# Editing a minibinder against a YceI-like protein

The target is a lipid/polyisoprenoid-binding YceI-like domain-containing protein from Pseudomonadota.

Target sequence: MAKELKFAALALLMAPGLALADCFRADQENGRIEFTGVAEGSRFSGEFGEFTVSICMDGRDLATAGIEVVIQTASADTGNEDRDSELLGENFFHVEEYPEATWESGEIRADGEAFVAEGKLELRGIEADQPVRLQISGDNPPVLSGSAEIMRLNWDVGIGEDFEDTDFIRNRVDLQFELRLQPYSKG

Starting binder sequence: MKLNKEDKKELKGLIDTLIHYMKGYIRVSNEMEKNGDNSEESQESLSFYIMMIKVYAKRIKKFLEEKQ

Co-folded model of the target and the binder:
């Protein structure tokens, strides 16, 4: 009698803990990461064709989220082969030396209906602070979307006498993303 | 003006690159005219080629001035 009650109480205490965080991921099959810049007064746009985004959070509360992004820099695609070759080269992404760009979230705080995530961007071998604006919508699947303003020269993207001139190539690159999040179980 | 072996190689490389971007401009321009294409993507490609033509024309001019 007492042993059975102790086992039952112990079994209830030993019940599998509920996962407190839901984890998701997205990649190029279910999401899009785009960038837009200005050169010589003309807009250009491109996207990254290979990336992984992982996010874990309590329910849909972005303020609790931890986010990791990995982008293959050689996957940049602007729709022009010669422009892509310049972007992959030594003066821009320099993909032979720096094949990946990464972003890891820090503090995420609410800002109206959206969120601002502080975080660290490593790009071209340089790590620096890079905030990202986030929002989540929908419920099956959840959609993580948002934007970032990247001052490219803080990461030496577009170096050399010609390309460092911000009147020639604008310093600010606008990044936008929309990611259909897929449930992910960490076994 | 006399250019040494390394100067000749460097100048040839700059000129070859300039010609490459000029051919890119001409190719895209001709395709746009032939197909009636005035898309934003094609116009952005033309702008890129003009930009790179300007870059390499300036580099060639600077190269020659430094060898005077």
């Amino acid at each position: 009698m007492a042993k059975e009650l102790k086992f039952a109480a112990l079994a209830l205490l030993m019940a599998p803990g509920l996962a407190l965080a839901d984890c998701f991921r997205a990649d190029q099959e279910n999401g899009r990461i785009e960038f837009t810049g200005v050169a010589e007064g003309s807009r250009f746009s491109g996207e990254f064709g290979e990336f992984t985004v992982s996010i874990c959070m309590d329910g849909r509360d972005l303020a609790t989220a931890g986010i990791e992004v990995v982008i293959q820099t050689a996957s940049a695609d602007t729709g022009n082969e010669d422009r892509d070759s310049e972007l992959l080269g030594e003066n821009f992404f320099h993909v032979e030396e720096y094949p990946e760009a990464t972003w890891e979230s820090g503090e995420i705080r609410a800002d109206g209906e959206a969120f601002v995530a502080e975080g660290k961007l490593e790009l071209r071998g340089i790590e620096a602070d890079q905030p990202v604006r986030l929002q989540i919508s929908g419920d099956n699947p959840p959609v993580l979307s948002g934007s970032a303003e990247i001052m490219r020269l803080n990461w030496d993207v577009g170096i050399g006498e010609d390309f460092e001139d911000t009147d020639f190539i604008r310093n600010r690159v606008d990044l936008q993303f929309e990611l259909r999040l897929q449930p992910y179980s960490k076994g | 003006m006399k250019l040494n072996k390394e100067d000749k190689k460097e100048l040839k490389g700059l000129i070859d690159t300039l010609i490459h971007y000029m051919k890119g401009y001409i190719r895209v321009s001709n395709e746009m005219e032939k197909n009636g294409d005035n898309s934003e993507e094609s116009q952005e490609s033309l702008s890129f080629y003009i930009m790179m033509i300007k870059v390499y024309a300036k580099r060639i001019k600077k190269f020659l001035e430094e060898k005077q």

Every structure and binding effect described here is computed, not measured.

## The face of the second helix

Problem: With the starting design as the reference, what do F48Y, M51V and K62F, all on the binder's second helix, do together?

Solution: The variant comes out far behind in the prediction. Binder Phe48 rests against target Asp82, Arg83 and Glu86; tyrosine adds a hydrogen bond to the Asp82 backbone but lets go of Glu86, as do binder Tyr21 and Met52. Val51 keeps methionine's partners and adds target Ala39, while Phe62 gives up a salt bridge to target Glu161. These losses may outweigh the new contacts, though no single edit can be blamed.

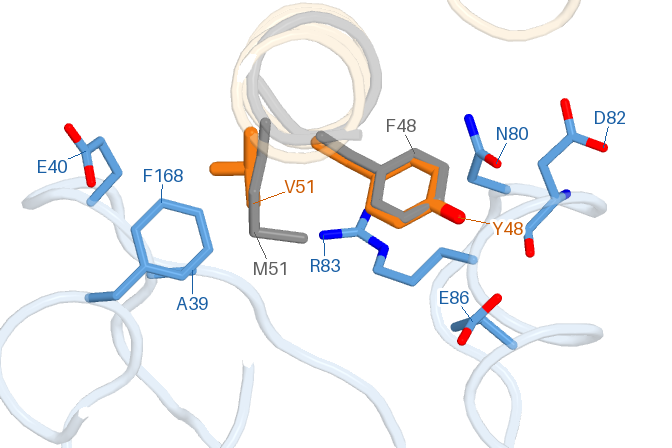
F48Y and M51V, with old side chains gray, new ones orange, and target residues including Glu40, Asp82 and Glu86 blue. Throughout, dashed lines are the polar contacts of just the one model drawn; the text counts only contacts that most of the models share.

Problem: What happens when three glutamates early in that helix change through E40D, E41Q and E44Q?

Solution: This combination comes out ahead in the prediction, and all three edits carry into the new reference. Binder Gln41 hydrogen-bonds to the backbone of target Gly79, which the glutamate only grazed. Binder Gln44 stays against target Arg43 and Phe44, bonds to the backbone of target Ser45, and uses its own backbone to bond to target Arg83. The shorter binder Asp40 loses a salt bridge to target Arg43. Glutamine can donate hydrogen bonds as well as accept them, which plausibly suits exposed target backbone.

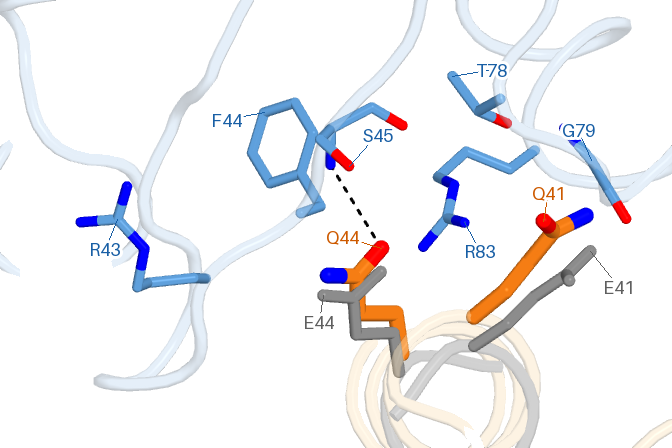
E44Q and E41Q beside target Arg43, Phe44, Ser45, Gly79 and Arg83.

Problem: How does Y21Q, on the first helix, fare alongside F48L and K62N?

Solution: The prediction puts it far behind. Binder Leu48 touches target Phe44 and Arg83 but no longer Asp82 or Glu86. Binder Gln21 bonds to target Asn80 and Asp82 instead of Glu86, and Asn62 drops the salt bridge to target Glu161. The whole binder shifts, and its Gln41 loses the bond to target Gly79, suggesting that the original side chains help hold the helices in place.

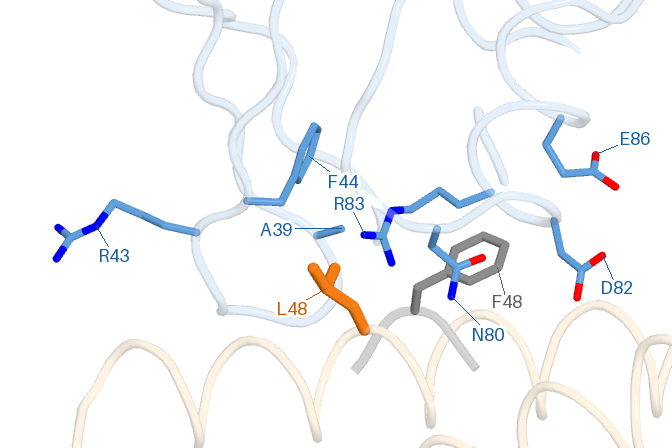
F48L with target Phe44, Asp82, Arg83 and Glu86.

## The centre and its flanks

Problem: What does a longer polar side chain do in the middle of the second helix, with S47Q?

Solution: It comes out level with the reference in the prediction. Serine's hydrogen bond to target Ser42 gives way to simple packing, and binder Met51 loses touch with target Glu40. Neither lost contact appears essential, and the edit is not kept.

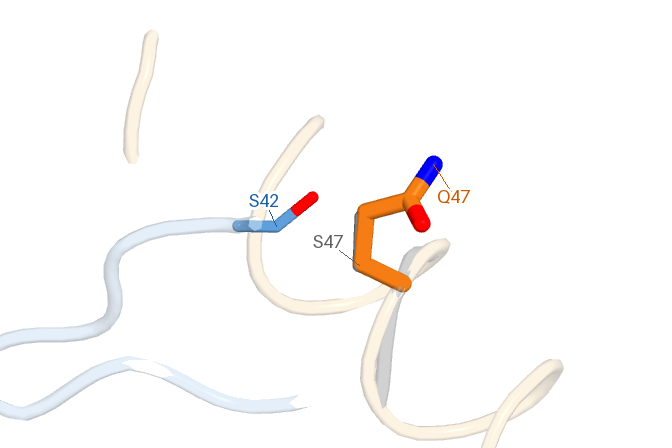
S47Q next to target Ser42.

Problem: Does it matter which positive residue sits farther along the helix, as in R59K?

Solution: The prediction is essentially a tie, so arginine stays. Binder Arg59 forms a salt bridge with target Asp162, whereas lysine finds no lasting partner. Binder Lys58 also pairs with that aspartate, which may make the extra bridge dispensable. Elsewhere, binder Gln41 picks up a bond to the backbone of target Thr78.

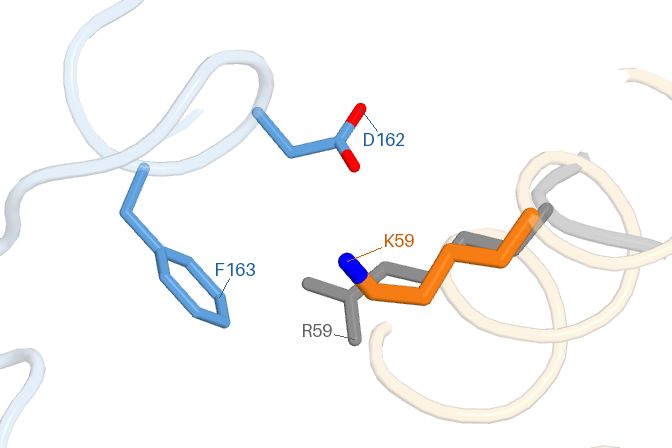
R59K near target Asp162 and Phe163.

Problem: What if F48E puts a charge in place of the aromatic ring?

Solution: This variant falls far behind in the prediction. It has no reliable modelled placement on the target, so there are no new contacts to read. The ring lies against target Asp82 and Glu86, and glutamate would probably bring charge repulsion while removing a broad packing surface.

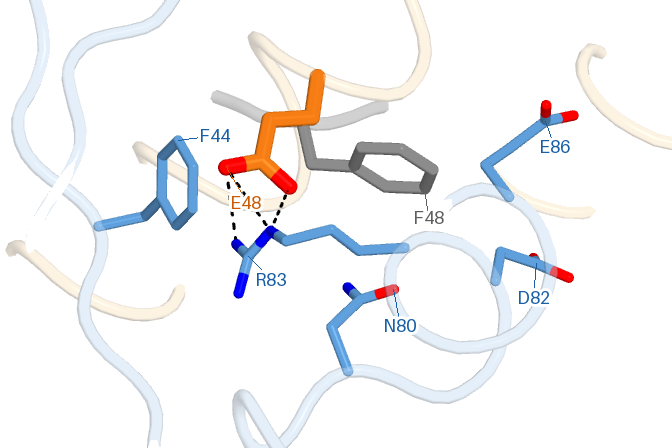
F48E with target Asp82, Arg83 and Glu86.

Problem: How does S47T, which adds a methyl group and keeps the hydroxyl, compare?

Solution: Variant and reference come out about even in the prediction. Binder Thr47 leans on target Ser42 without serine's hydrogen bond, an apparently neutral trade. Serine remains.

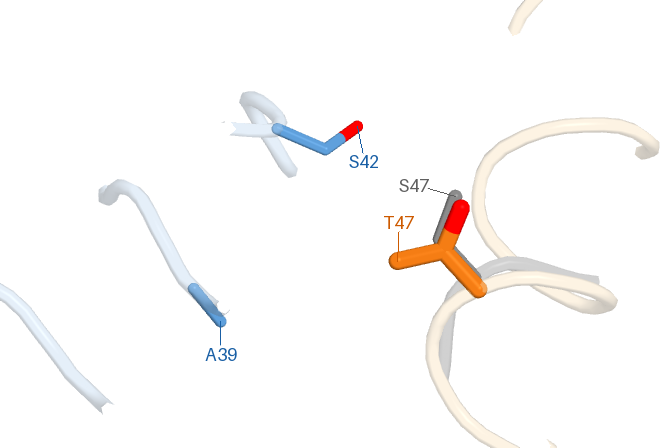
S47T beside target Ala39 and Ser42.

Problem: What follows from editing both helices with Y21K, F48L and M52G?

Solution: The trio lands far behind in the prediction, without a dependable bound arrangement. In the reference, all three binder residues touch target Glu86, and Met52 also meets target Phe163. Leucine shrinks the packing surface, while glycine removes a side chain and tends to destabilize helices. Either effect could contribute.

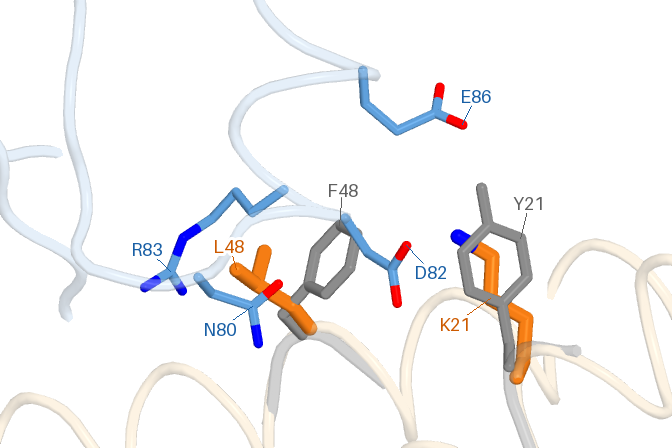
F48L and Y21K, laid onto the reference's pose, with target Asn80, Asp82, Arg83 and Glu86.

## Polar contacts around the core

Problem: What do the nonpolar replacements Q44M, K58L and K62A do along the second helix?

Solution: They come out behind in the prediction. Binder Met44 preserves the packing against target Arg43 and Phe44 but loses the hydrogen bond to the backbone of target Ser45. Removing the lysines also removes salt bridges to target Asp162 and Glu161. That acidic patch probably prefers positive partners, although the effects cannot be separated here.

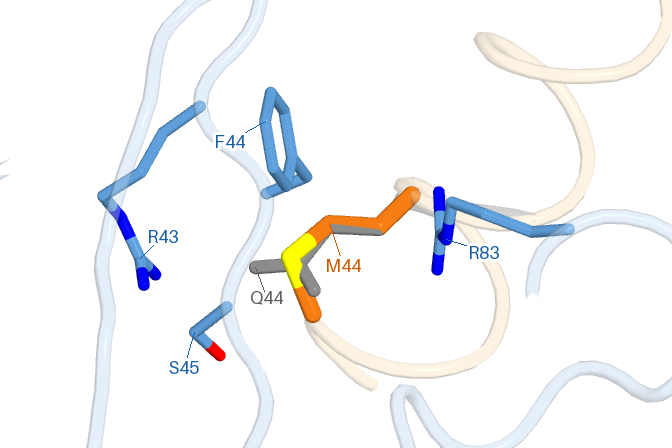
Q44M among target Arg43, Phe44, Ser45 and Arg83.

Problem: Where does a variant with Y21F, Q44H and S45R stand?

Solution: It ends up far behind in the prediction. Lacking a hydroxyl, binder Phe21 cannot hydrogen-bond to target Glu86. Binder His44 bonds to target Ser42 and the Arg43 backbone in place of glutamine's partners. Binder Arg45 loses serine's bond to target Asn80 and only brushes that loop, where binder Gln41 also loses its backbone bond. The combined disruption of this polar network is a likely cause.

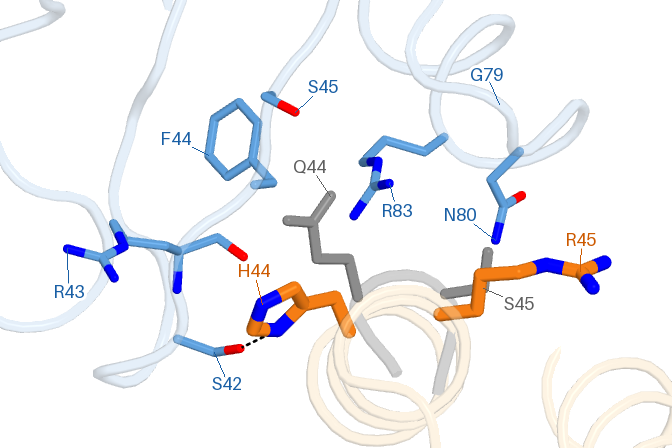
Q44H and S45R with target Ser42, Arg43, Gly79, Asn80 and Arg83.

Problem: What does Q44I do on its own?

Solution: Isoleucine comes out behind in the prediction. It still lies against target Arg43 and Phe44, but the hydrogen bonds to target Ser45 and Arg83 are gone. Because this is a single edit, it offers direct evidence that binder Gln44 contributes, probably through polar contacts that packing alone cannot replace.

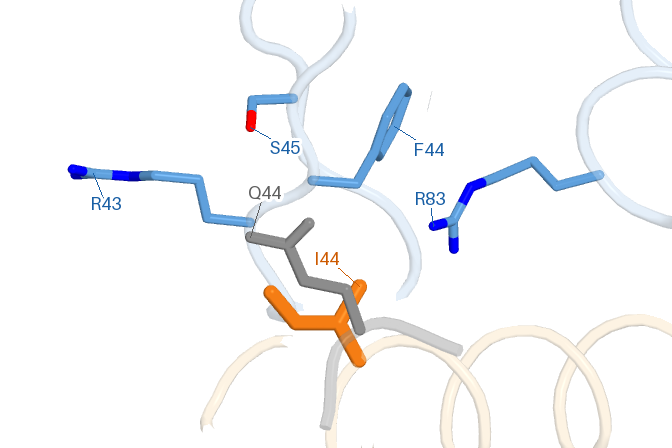
Q44I beside target Arg43, Phe44, Ser45 and Arg83.

## The aromatic cluster and its neighbours

Problem: How does the binder respond to Y21L, M51A and K67N?

Solution: The prediction places this variant behind. Binder Leu21 loses tyrosine's bond to target Glu86. Binder Ala51 still touches target Glu40 and Phe168, though with much less side chain to offer, and position 67 has no stable partner before or after. Thinner packing is one possible explanation, but the edits are not isolated.

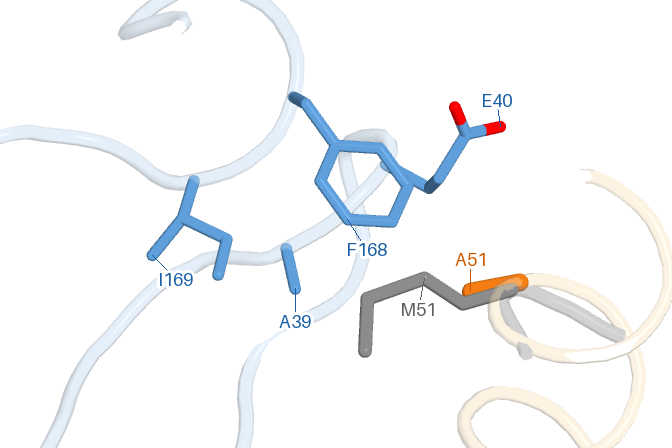
M51A with target Ala39, Glu40, Phe168 and Ile169.

Problem: What about a neutral polar side chain at the centre, with F48Q?

Solution: In the prediction, glutamine comes out far behind. It touches and hydrogen-bonds to target Arg83 but gives up Asp82 and Glu86, while binder Tyr49 stops packing against target Asn80. New contacts elsewhere, including binder Met51 with target Ile169, do not compensate. With no charge added, the result suggests that the ring's broad nonpolar surface is what matters.

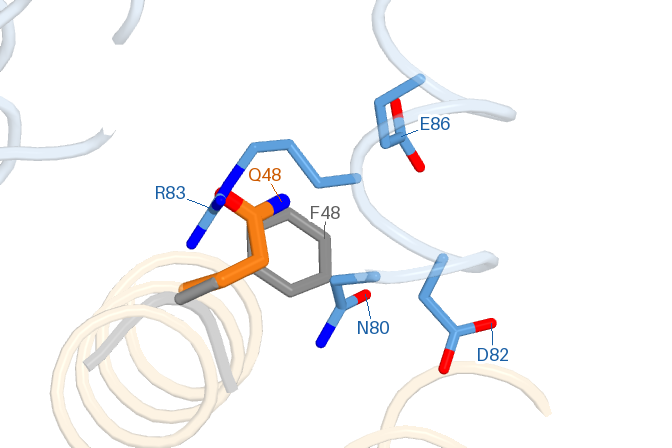
F48Q among target Asn80, Asp82, Arg83 and Glu86.

Problem: What happens when only the first helix changes, through Y21N?

Solution: The variant draws level in the prediction, and tyrosine is retained. Binder Asn21 makes no persistent target contact, so the bond to target Glu86 looks expendable. This hints that earlier variants edited here suffered from their other edits, though each put a different residue at position 21.

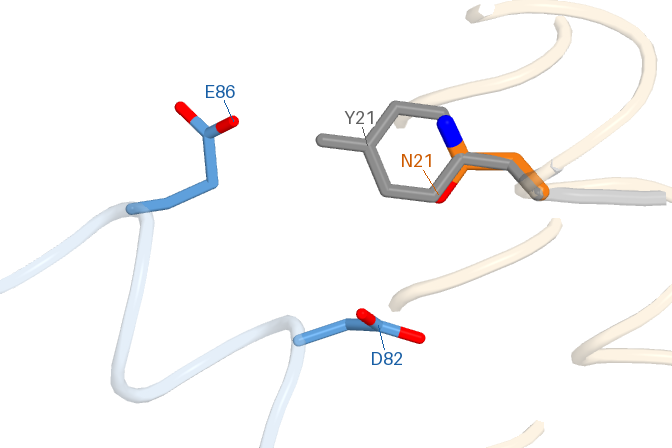
Y21N near target Asp82 and Glu86.

Problem: How does a short amide fare on the second helix, with S47N?

Solution: It is neither ahead nor behind in the prediction, and is not adopted. Binder Asn47 keeps the hydrogen bond to target Ser42 and adds packing there, while binder Tyr21 gains contact with target Asp82. Extra contacts do not necessarily improve predicted binding.

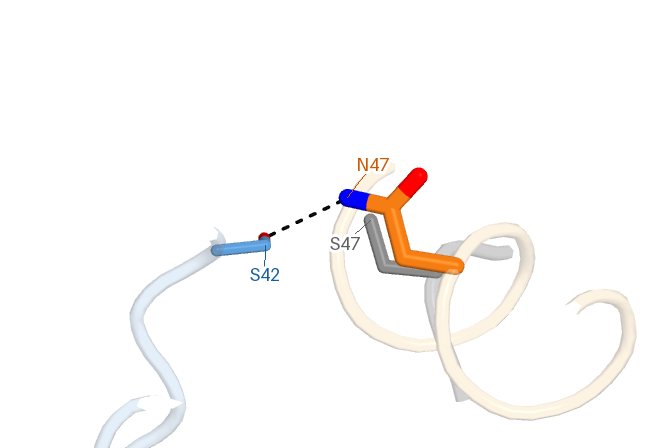
S47N next to target Ser42.

Problem: What is the joint effect of F48D, Y49H and K62R?

Solution: Together they come out far behind in the prediction, and no trustworthy pose emerges. The edits replace both binder Phe48 and Tyr49, which normally lies against target Asn80 and Asp82 and hydrogen-bonds to both. The result echoes F48E, consistent with an acid being unwelcome at 48, but says little about Arg62.

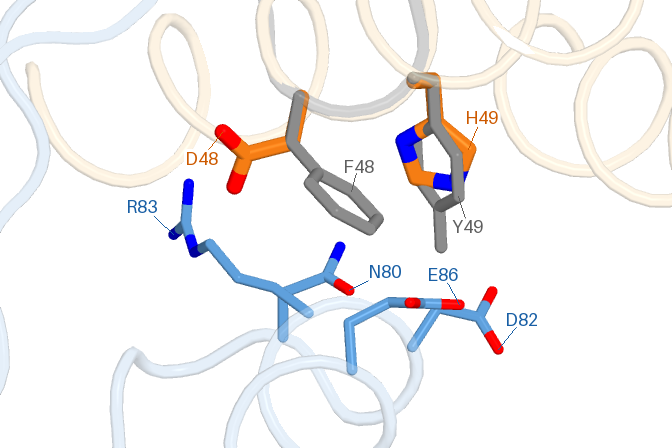
F48D and Y49H, laid onto the reference's pose, with target Asn80, Asp82, Arg83 and Glu86.

## Either side of the core

Problem: What does an acid do one helical turn before binder Phe48, with S45D?

Solution: This edit comes out ahead in the prediction and joins the reference. Binder Asp45 trades serine's hydrogen bond to target Asn80 for packing, and forms a salt bridge with target Arg83. Nearby, binder Gln41 moves its bond from the backbone of target Gly79 to that of Thr78, binder Tyr21 meets target Asp82, and binder Tyr49 loses its packing against target Asn80. Charge pairing is the likely benefit, which also fits the poor showing of the variant containing S45R.

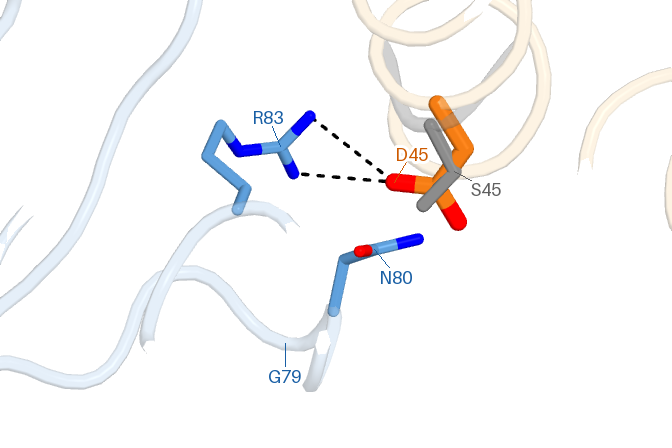
S45D with target Gly79, Asn80 and Arg83.

Problem: What do E10M, on the first helix, and K58R and E65D, on the second, change?

Solution: The prediction leaves them about level with the reference, so none is kept. Binder Arg58 preserves lysine's salt bridge to target Asp162, suggesting that either positive residue serves. Binder positions 10 and 65 have no regular target contact in either form.

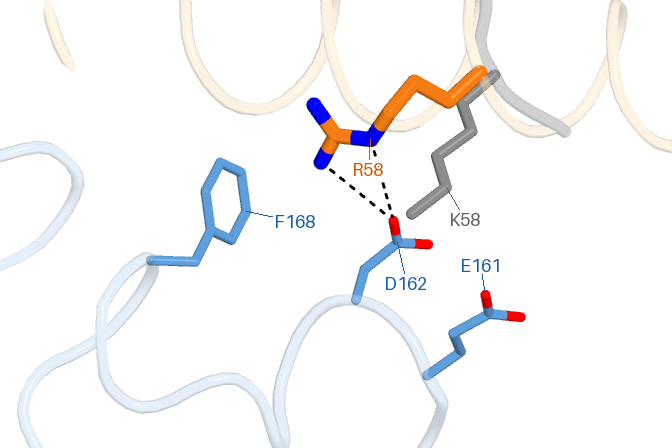
K58R near target Glu161, Asp162 and Phe168.

## The whole interface

The best design overall carries E40D, E41Q, E44Q and S45D. It comes out ahead of the starting design in the prediction, with a confidently modelled interface.

Final binder sequence: MKLNKEDKKELKGLIDTLIHYMKGYIRVSNEMEKNGDNSDQSQQDLSFYIMMIKVYAKRIKKFLEEKQ

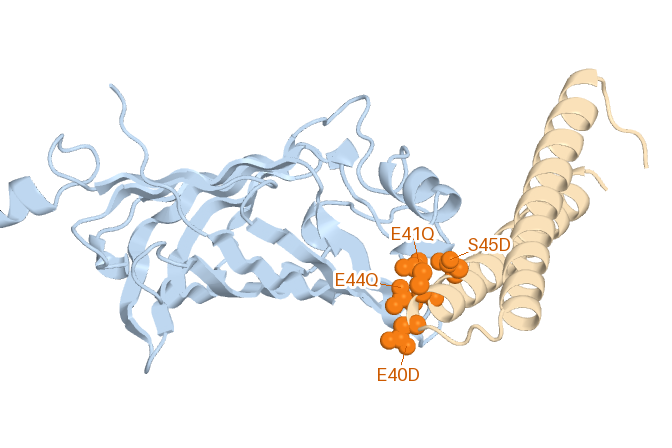
The final complex, with the target pale blue, the binder pale orange, and side chains that differ from the start as orange spheres.

Above all, the predictions favor phenylalanine at binder position 48, against target Asp82, Arg83 and Glu86. Around it, binder His20 and Tyr49 hydrogen-bond to target Asp82, while binder Met51, Met52 and Val55 cover a patch including target Phe163, Phe168 and Ile169. None of these supporting residues is tested alone.

On one side, the predictions favor aspartate at binder position 45, paired with target Arg83, and glutamine at 44, although its bond to target Ser45 is absent from the final model. Binder Gln41 reaches the target's loop backbone, but its benefit is seen only in combination. On the other side, binder lysines 54, 58 and 62 meet target Glu40, Asp162 and Glu161, respectively, and positive charge seems worth keeping. Binder position 47 tolerates several neutral polar residues, 21 accepts asparagine, and 59 accepts lysine.

The predictions argue against replacing binder Phe48, putting a nonpolar residue at 44, and combinations that shrink the methionines, remove the positive charges at 58 and 62, or place arginine at 45.